Biochemist: Which surface of the target does the binder cover?

Structural biologist: The target is a NUDIX hydrolase from the Patescibacteria group, possibly just one domain of it. Our 63-residue minibinder covers several of its strands and the neighboring loops, a mixture of aromatic, small polar and basic residues. All structures and binding outcomes here are computed, not measured.

Biochemist: The target sequence is: MTEDRFTLRASVHIFFMKDKDILLSLRKNISSDGQYSVVAGHLNGGETVTEAIIREAKEEVNVDIDSKDIEMKTVCHSYSKWNGQEFIQFYVICRKWQGELVNNEPDKCGEIKFCPVDSLPDNMVPYIRTAIEKVLSGVKYYEQGWNDDE

The starting binder is: MKLIITKIKVKQRFALSDIVEVDFVDENGKKYRMPIEVDDDDNNYEVAKKTIEEEYGAEVIKV

Predicted complex (target, then binder):
Amino acid sequence: MTEDRFTLRASVHIFFMKDKDILLSLRKNISSDGQYSVVAGHLNGGETVTEAIIREAKEEVNVDIDSKDIEMKTVCHSYSKWNGQEFIQFYVICRKWQGELVNNEPDKCGEIKFCPVDSLPDNMVPYIRTAIEKVLSGVKYYEQGWNDDE
Amino acid sequence: MKLIITKIKVKQRFALSDIVEVDFVDENGKKYRMPIEVDDDDNNYEVAKKTIEEEYGAEVIKV
């Protein structure tokens, strides 16, 4: 019999950056509708974190990333008390890519735009706003959702 | 059985998901409430409708 082990989900989040500007995507017709997030997606299994980052970049904004241009920055271990789900969330910075960034998912994304990190929109997905602050301040690891006020 | 979703309230925006609280009513006015996780690529109403239809063996209608 196979031993039953705890498993959790993983995600990748990509901060495309030009100097102090970060690429945001406006969520449309999906969860967190009407809020700005970043290029992100699930780790699908059978792929590395690096491969997931490259795949999501191509899928969402139609650019190619060389693995050497991915800066692995921060990991968050998150929890939801509402359903007991846990994520390991990878946050990376990418400053160089091939191709022109375009909104490649217009049914799920209202726009993409570069925004100064010191003037982020009020309608940011809250955990993404937190992640931007953590990554840019040099935090390498943090936990979120494990206490009552999150 | 026919049900109408009356409210979807986001309880938590969590790691590529929303956790939503869904209020719905039956044709007799009886009120129900269910928490539902809505994944990153999914629409809150469409997931709520599908989940409720499966759980209750019902049709969710929009008025």
């Amino acid at each position: 019999m196979t031993e039953d082990r705890f498993t959790l989900r993983a995600s990748v989040h990509i901060f495309f950056m030009k100097d102090k500007d970060i690429l945001l995507s406006l969520r449309k017709n999906i969860s967190s509708d009407g809020q700005y997030s970043v290029v992100a997606g699930h780790l699908n299994g059978g792929e590395t974190v690096t491969e997931a980052i490259i795949r999501e970049a191509k899928e969402e904004v139609n650019v190619d990333i060389d693995s050497k241009d991915i800066e692995m920055k921060t990991v968050c271990h998150s929890y939801s008390k509402w359903n007991g789900q846990e994520f390991i969330q990878f946050y990376v910075i990418c400053r160089k890519w091939q191709g022109e960034l375009v909104n490649n998912e217009p049914d799920k994304c209202g726009e993409i735009k570069f925004c100064p990190v010191d003037s982020l929109p009020d309608n940011m997905v809250p955990y993404i706003r937190t992640a931007i602050e953590k990554v840019l301040s040099g935090v390498k690891y943090y936990e979120q959702g494990w206490n009552d006020d999150e | 059985m026919k049900l109408i979703i009356t409210k979807i309230k986001v309880k938590q925006r969590f790691a590529l998901s929303d956790i939503v609280e869904v209020d719905f009513v039956d044709e007799n006015g009886k009120k129900y409430r269910m928490p539902i996780e809505v994944d990153d690529d999914d629409n809150n109403y469409e997931v709520a409708k599908k989940t409720i239809e499966e759980e209750y063996g019902a049709e969710v209608i929009k008025v």

Each step changes the parent, the best binder so far. What happens with R to Y at position 13?

Structural biologist: Predicted affinity rises sharply, and this becomes the parent. On the binder's first strand, R13 lies against target S32, Q35 and P126, hydrogen bonding to that glutamine. Tyrosine gives up the glutamine but keeps S32 and P126, while binder Q12, F14 and L16 gain contacts. A flat ring probably suits the proline surface better than a flexible, charged chain.

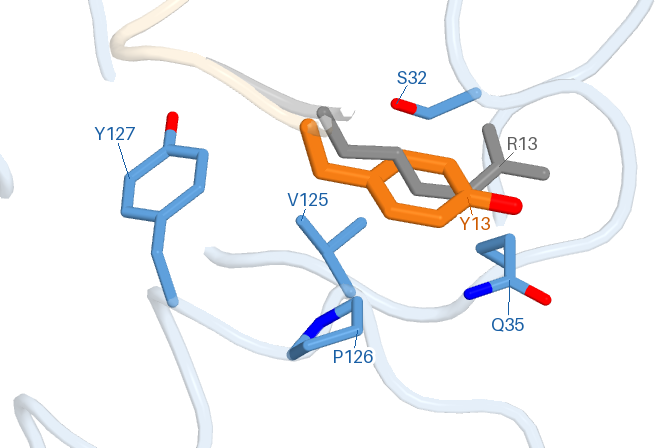
R to Y at position 13 near target S32, Q35 and P126, with the old side chain gray, the new one orange and target residues blue. Dashes in these pictures mark polar contacts in a single prediction; the text follows the consensus of the predictions, so the two can differ.

Biochemist: What about Y to L at position 13, L to W at 16, D to Y at 39 and D to E at 41?

Structural biologist: The set is predicted to be very harmful, leaving no reliable model of the complex. In the parent, loop residue L16 nestles against target S11, H13, A40, G41 and H42, where tryptophan may be too bulky. Binder D39 and D41 pair with target R9 and K108, so other causes are possible.

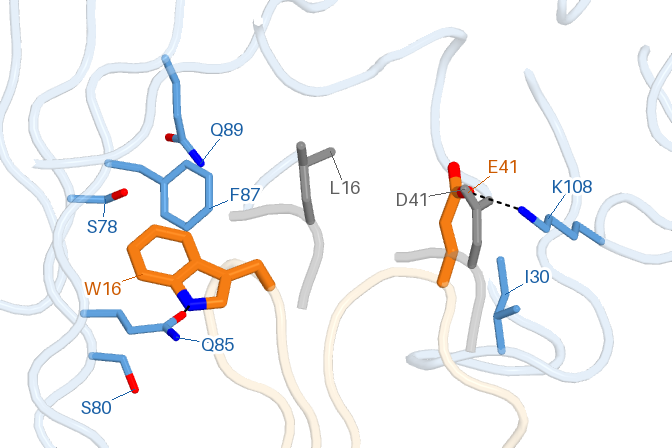
L to W at position 16 and D to E at 41, with target F87, Q89 and K108.

Biochemist: And D to S at position 18?

Structural biologist: Predicted affinity falls steeply. On the second strand, D18 rests against target S31 and S32, hydrogen bonding to the side chain and backbone of S32. Serine holds no stable contact, presumably because it is too short to stand in for the carboxylate.

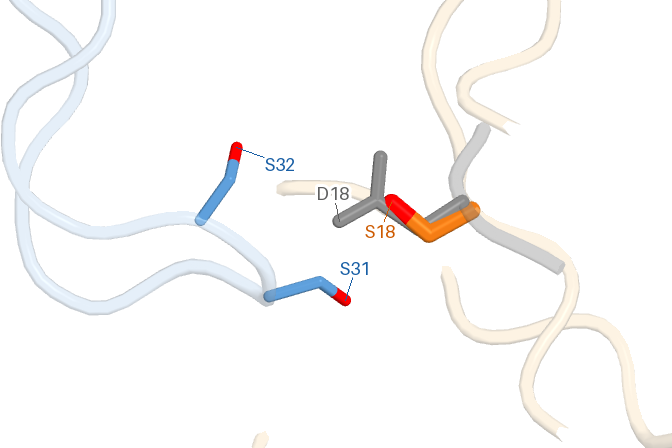
D to S at position 18, beside target S31 and S32.

Biochemist: Q to D at position 12, with F to M at 14?

Structural biologist: Predicted affinity drops heavily, and the binder's placement becomes uncertain. The parent's Q12 hydrogen bonds to target Y79 and S80, while F14 spreads across target S78 to S80 and Q85 to F87. Shortening the amide to an acid or losing the broad ring could each be responsible.

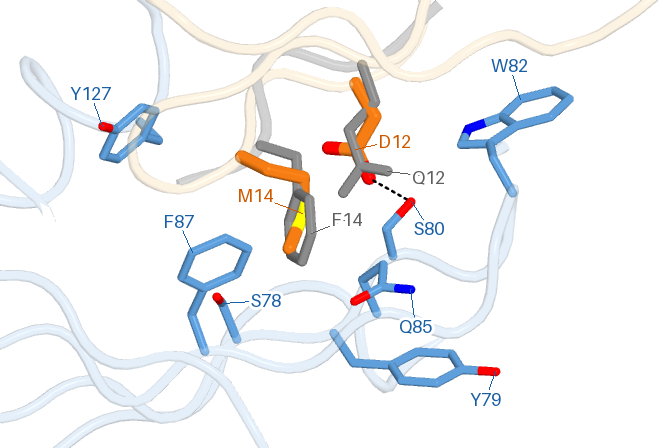
Q to D at position 12 and F to M at 14, near target S80, W82 and F87.

Biochemist: How about Y to T at position 13 and V to T at 38?

Structural biologist: The pair is predicted to be severely harmful, with no trustworthy binding arrangement. Threonine probably cannot cover target P126 as tyrosine does, though the third strand's V38, which touches target S31, also turns polar.

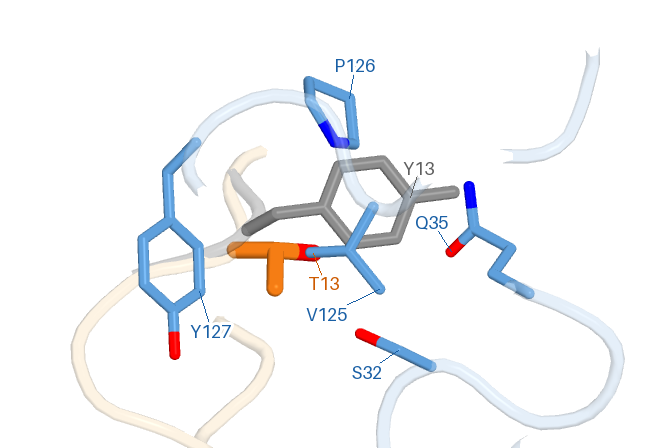
Y to T at position 13, near target S32 and P126.

Biochemist: Take D to E at position 18, E to R at 37, D to F at 40 and D to K at 42.

Structural biologist: Predicted affinity falls a long way, and no convincing complex emerges. The parent's E37 and D40 form salt bridges with target R9 and R27, and the backbone of its D42 bonds to target S31. Exchanging acids for basic or oily residues plausibly clashes with this positive surface.

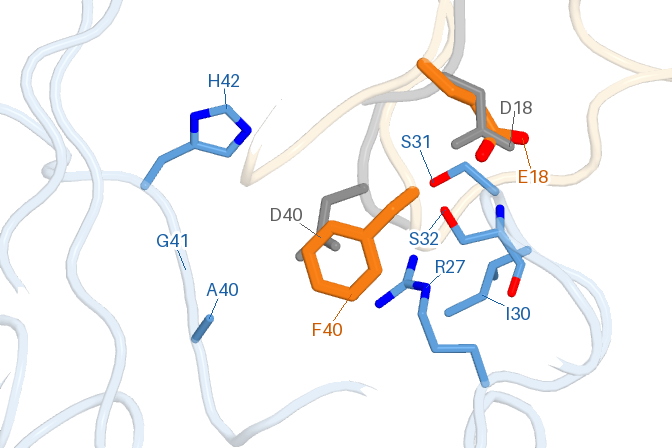
D to E at position 18 and D to F at 40, overlaid on the parent's pose near target R27, S31 and S32.

Biochemist: K to M at position 11, with P to Q at 35?

Structural biologist: Predicted affinity rises, giving a new parent. Methionine leans on target W82 as lysine does. On the third strand, proline only grazes W82, whereas glutamine lies against it and restores a backbone NH. That may explain the gain, although neither replacement is tested alone.

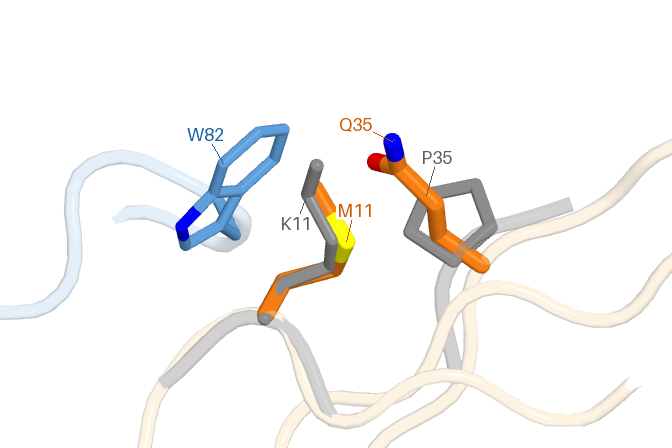
K to M at position 11 and P to Q at 35, around target W82.

Biochemist: What of Y to R at position 13, F to M at 14, Q to I at 35 and D to S at 40?

Structural biologist: Together they are predicted to be strongly harmful. Arginine trades target S32 and P126 for target Q35, and methionine keeps only S80 and F87 from phenylalanine's broad patch. Isoleucine leaves target W82, and serine loses the salt bridge to target R27. The damage is probably shared.

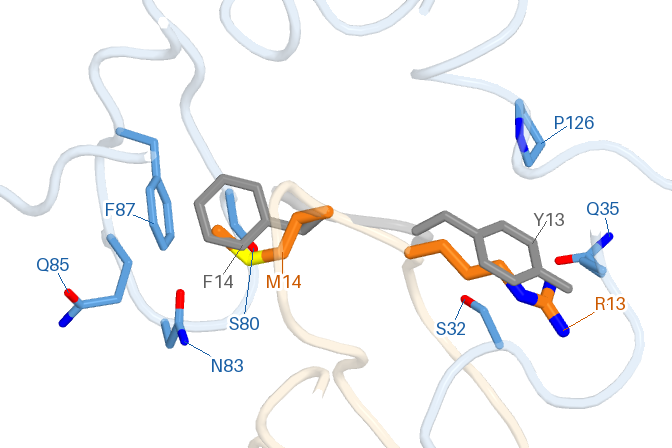
Y to R at position 13 and F to M at 14, with target Q35, S80, F87 and P126.

Biochemist: M to K at position 11, S to M at 17, E to D at 37 and D to E at 40?

Structural biologist: This combination is predicted to be helpful and is carried forward. Lysine still rests on target W82. Serine 17 only brushes target R9, but methionine reaches target F87, a good hydrophobic partner. Binder D37 loses the salt bridge to target R9 yet sits closer against target N83. Binder E40 keeps its backbone bonds, loses the salt bridge to target R27 and approaches target E60, a like charge. Binder Y13 also gains target Y127, and binder Q35 bonds to W82's backbone. The added contacts may outweigh the poorer charge pairing.

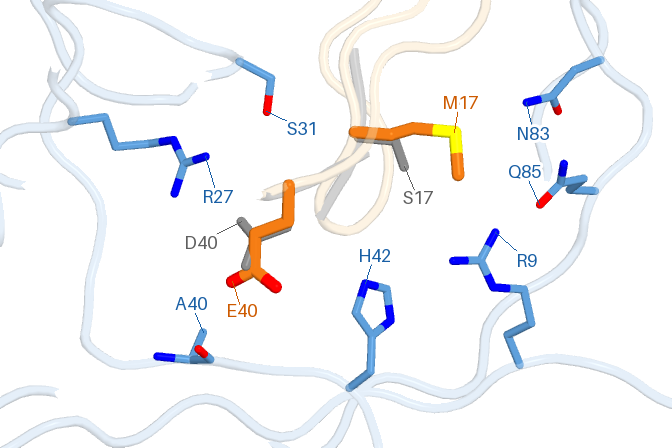
S to M at position 17 and D to E at 40, with target R9, R27 and S31.

Biochemist: Y to P at position 13?

Structural biologist: Predicted affinity falls. Tyrosine now spans target S32, Q35, P126 and Y127, and proline retains only Y127. Its small ring likely lacks the reach, and it may strain the strand.

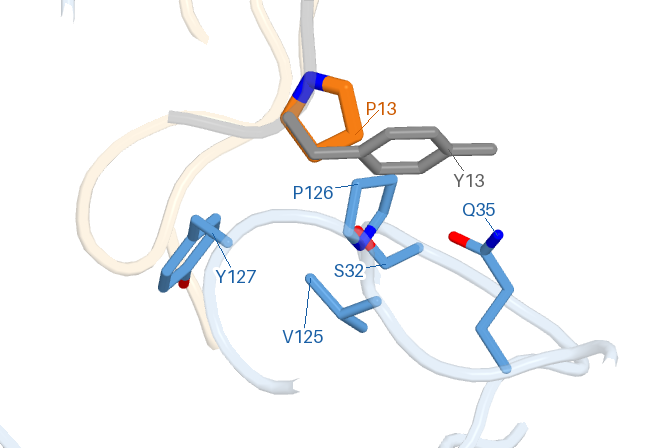
Y to P at position 13, near target S32, P126 and Y127.

Biochemist: K to V at position 11, Y to S at 13, D to E at 18 and N to S at 44?

Structural biologist: A large fall in affinity is predicted. Valine keeps target W82, but serine 13 merely skims the tyrosine's site. Glutamate bonds to the backbone of target S32 while missing its side chain. Position 44, in the helix, loses a faint touch on target S31. The changes at 13 and 18 seem the likeliest causes.

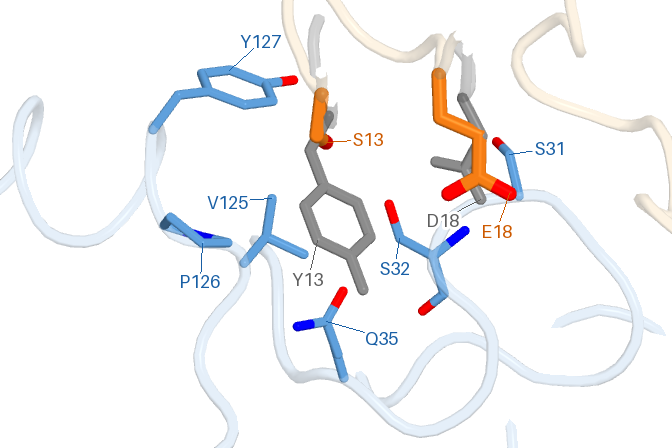
Y to S at position 13 and D to E at 18, with target S31, S32 and Y127.

Biochemist: F to T at position 14, L to S at 16, D to S at 37 and D to E at 39?

Structural biologist: These are predicted to be very harmful, and the docking is unreliable. Small polar residues probably underfill the sites of binder F14 and L16. The parent's D37 bond to target N83 and D39 backbone bond to target S31 are also at stake.

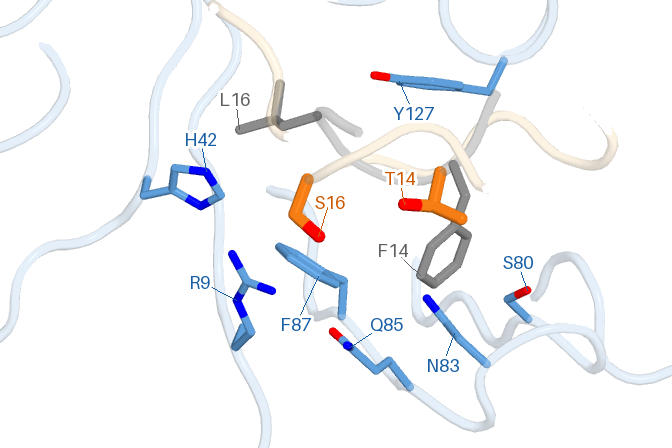
F to T at position 14 and L to S at 16, overlaid on the parent's pose near target H42, S80 and F87.

Biochemist: K to R at position 11, F to L at 14, L to I at 16 and D to S at 39?

Structural biologist: Predicted affinity plunges, with no dependable bound structure. Positions 14 and 16 stay hydrophobic, so shape may matter against target F87 and H42, but the accompanying replacements prevent a firm conclusion.

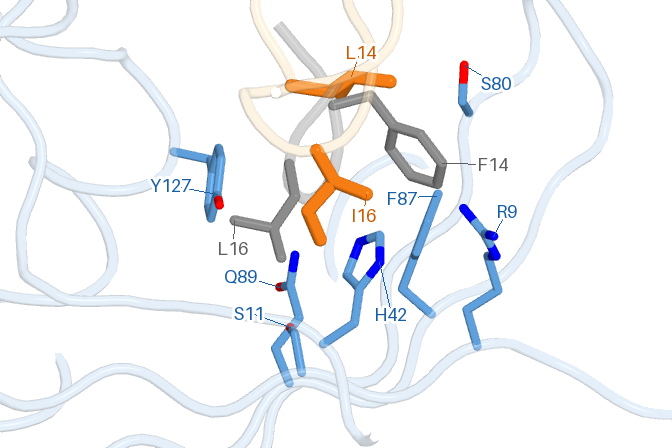
F to L at position 14 and L to I at 16, near target S11, H42 and F87.

Biochemist: Q to M at position 35, with N to Q at 43?

Structural biologist: The pair is predicted to be harmful. Methionine touches target W82 but cannot make glutamine's side-chain hydrogen bond, and binder I19 loses target N83. Loop position 43 keeps its contacts with target N29, so I suspect position 35.

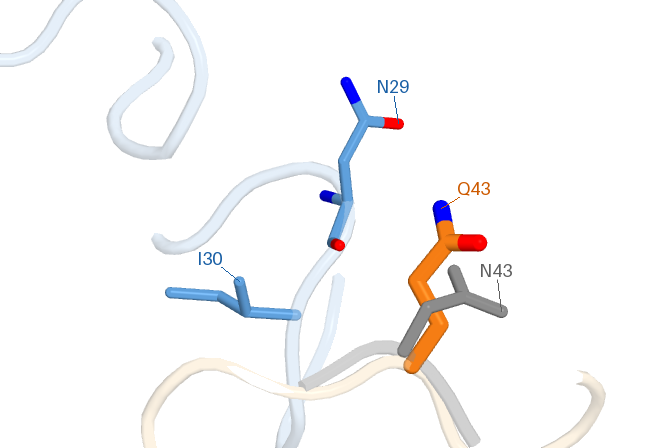
N to Q at position 43, beside target N29 and I30.

Biochemist: Q to P at position 12, A to G at 15, E to M at 40 and N to Q at 43?

Structural biologist: Predicted affinity falls greatly, and the complex is poorly defined. Proline cannot reproduce the Q12 bond to target S80, and glycine removes the methyl touching target F87. Both could also distort the backbone, while effects at 40 and 43 cannot be separated out.

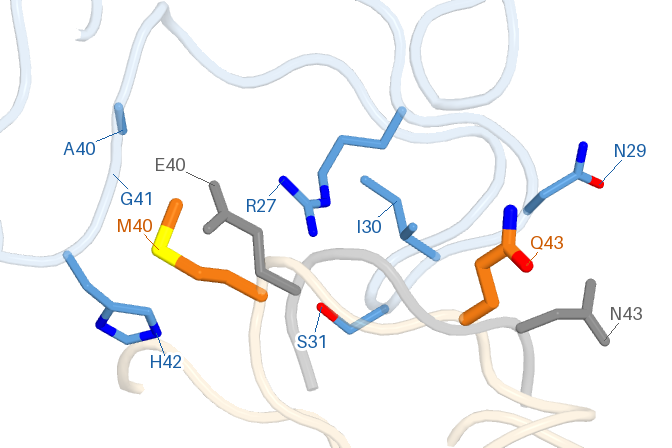
E to M at position 40 and N to Q at 43, near target R27, N29 and S31.

Biochemist: Q to M at position 12 and Q to E at 35?

Structural biologist: Substantial harm is predicted, without a credible binding mode. The parent's glutamines bond to target S80 and the backbone of target W82. Neither new side chain normally donates a hydrogen bond, which may be the problem.

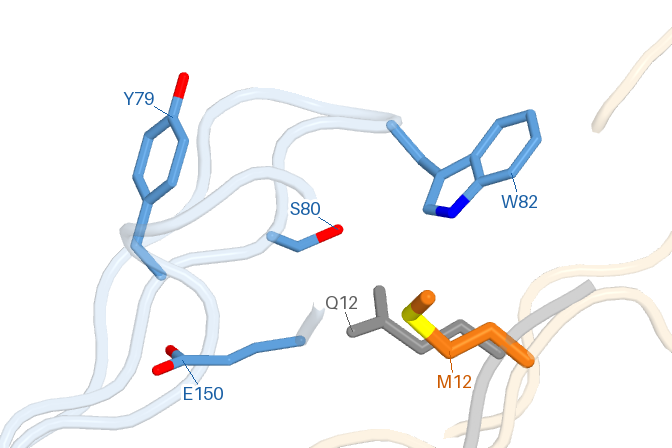
Q to M at position 12, near target Y79, S80 and W82.

Biochemist: Which design comes out best?

Structural biologist: The parent from step nine, with a confidently modelled interface and far higher predicted affinity than the start. It carries Y13, M17, Q35, D37 and E40.

Its sequence is: MKLIITKIKVKQYFALMDIVEVDFVDENGKKYRMQIDVDEDDNNYEVAKKTIEEEYGAEVIKV

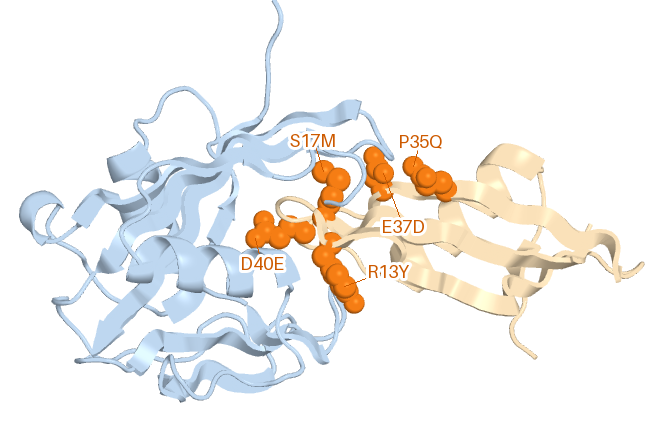
The final complex, with target pale blue, binder pale orange and side chains differing from the start as orange spheres.

Biochemist: So what does this target want from a binder?

Structural biologist: The predictions most clearly favor tyrosine at 13, against target P126, and aspartate at 18, bonded to target S32, since single replacements test both. Evidence from combined replacements favors F14 and M17 against target F87, L16 beside target H13 and H42, and glutamines at 12 and 35 around target S80 and W82. Position 11 accepts lysine or methionine. They also favor a mostly acidic stretch from 37 to 42, its backbone bonded to target R27 and S31, though not every salt bridge is needed. Avoid shrinking the aromatic residues, reshaping L16 or D18, removing those amides, or putting positive charge into the acidic stretch.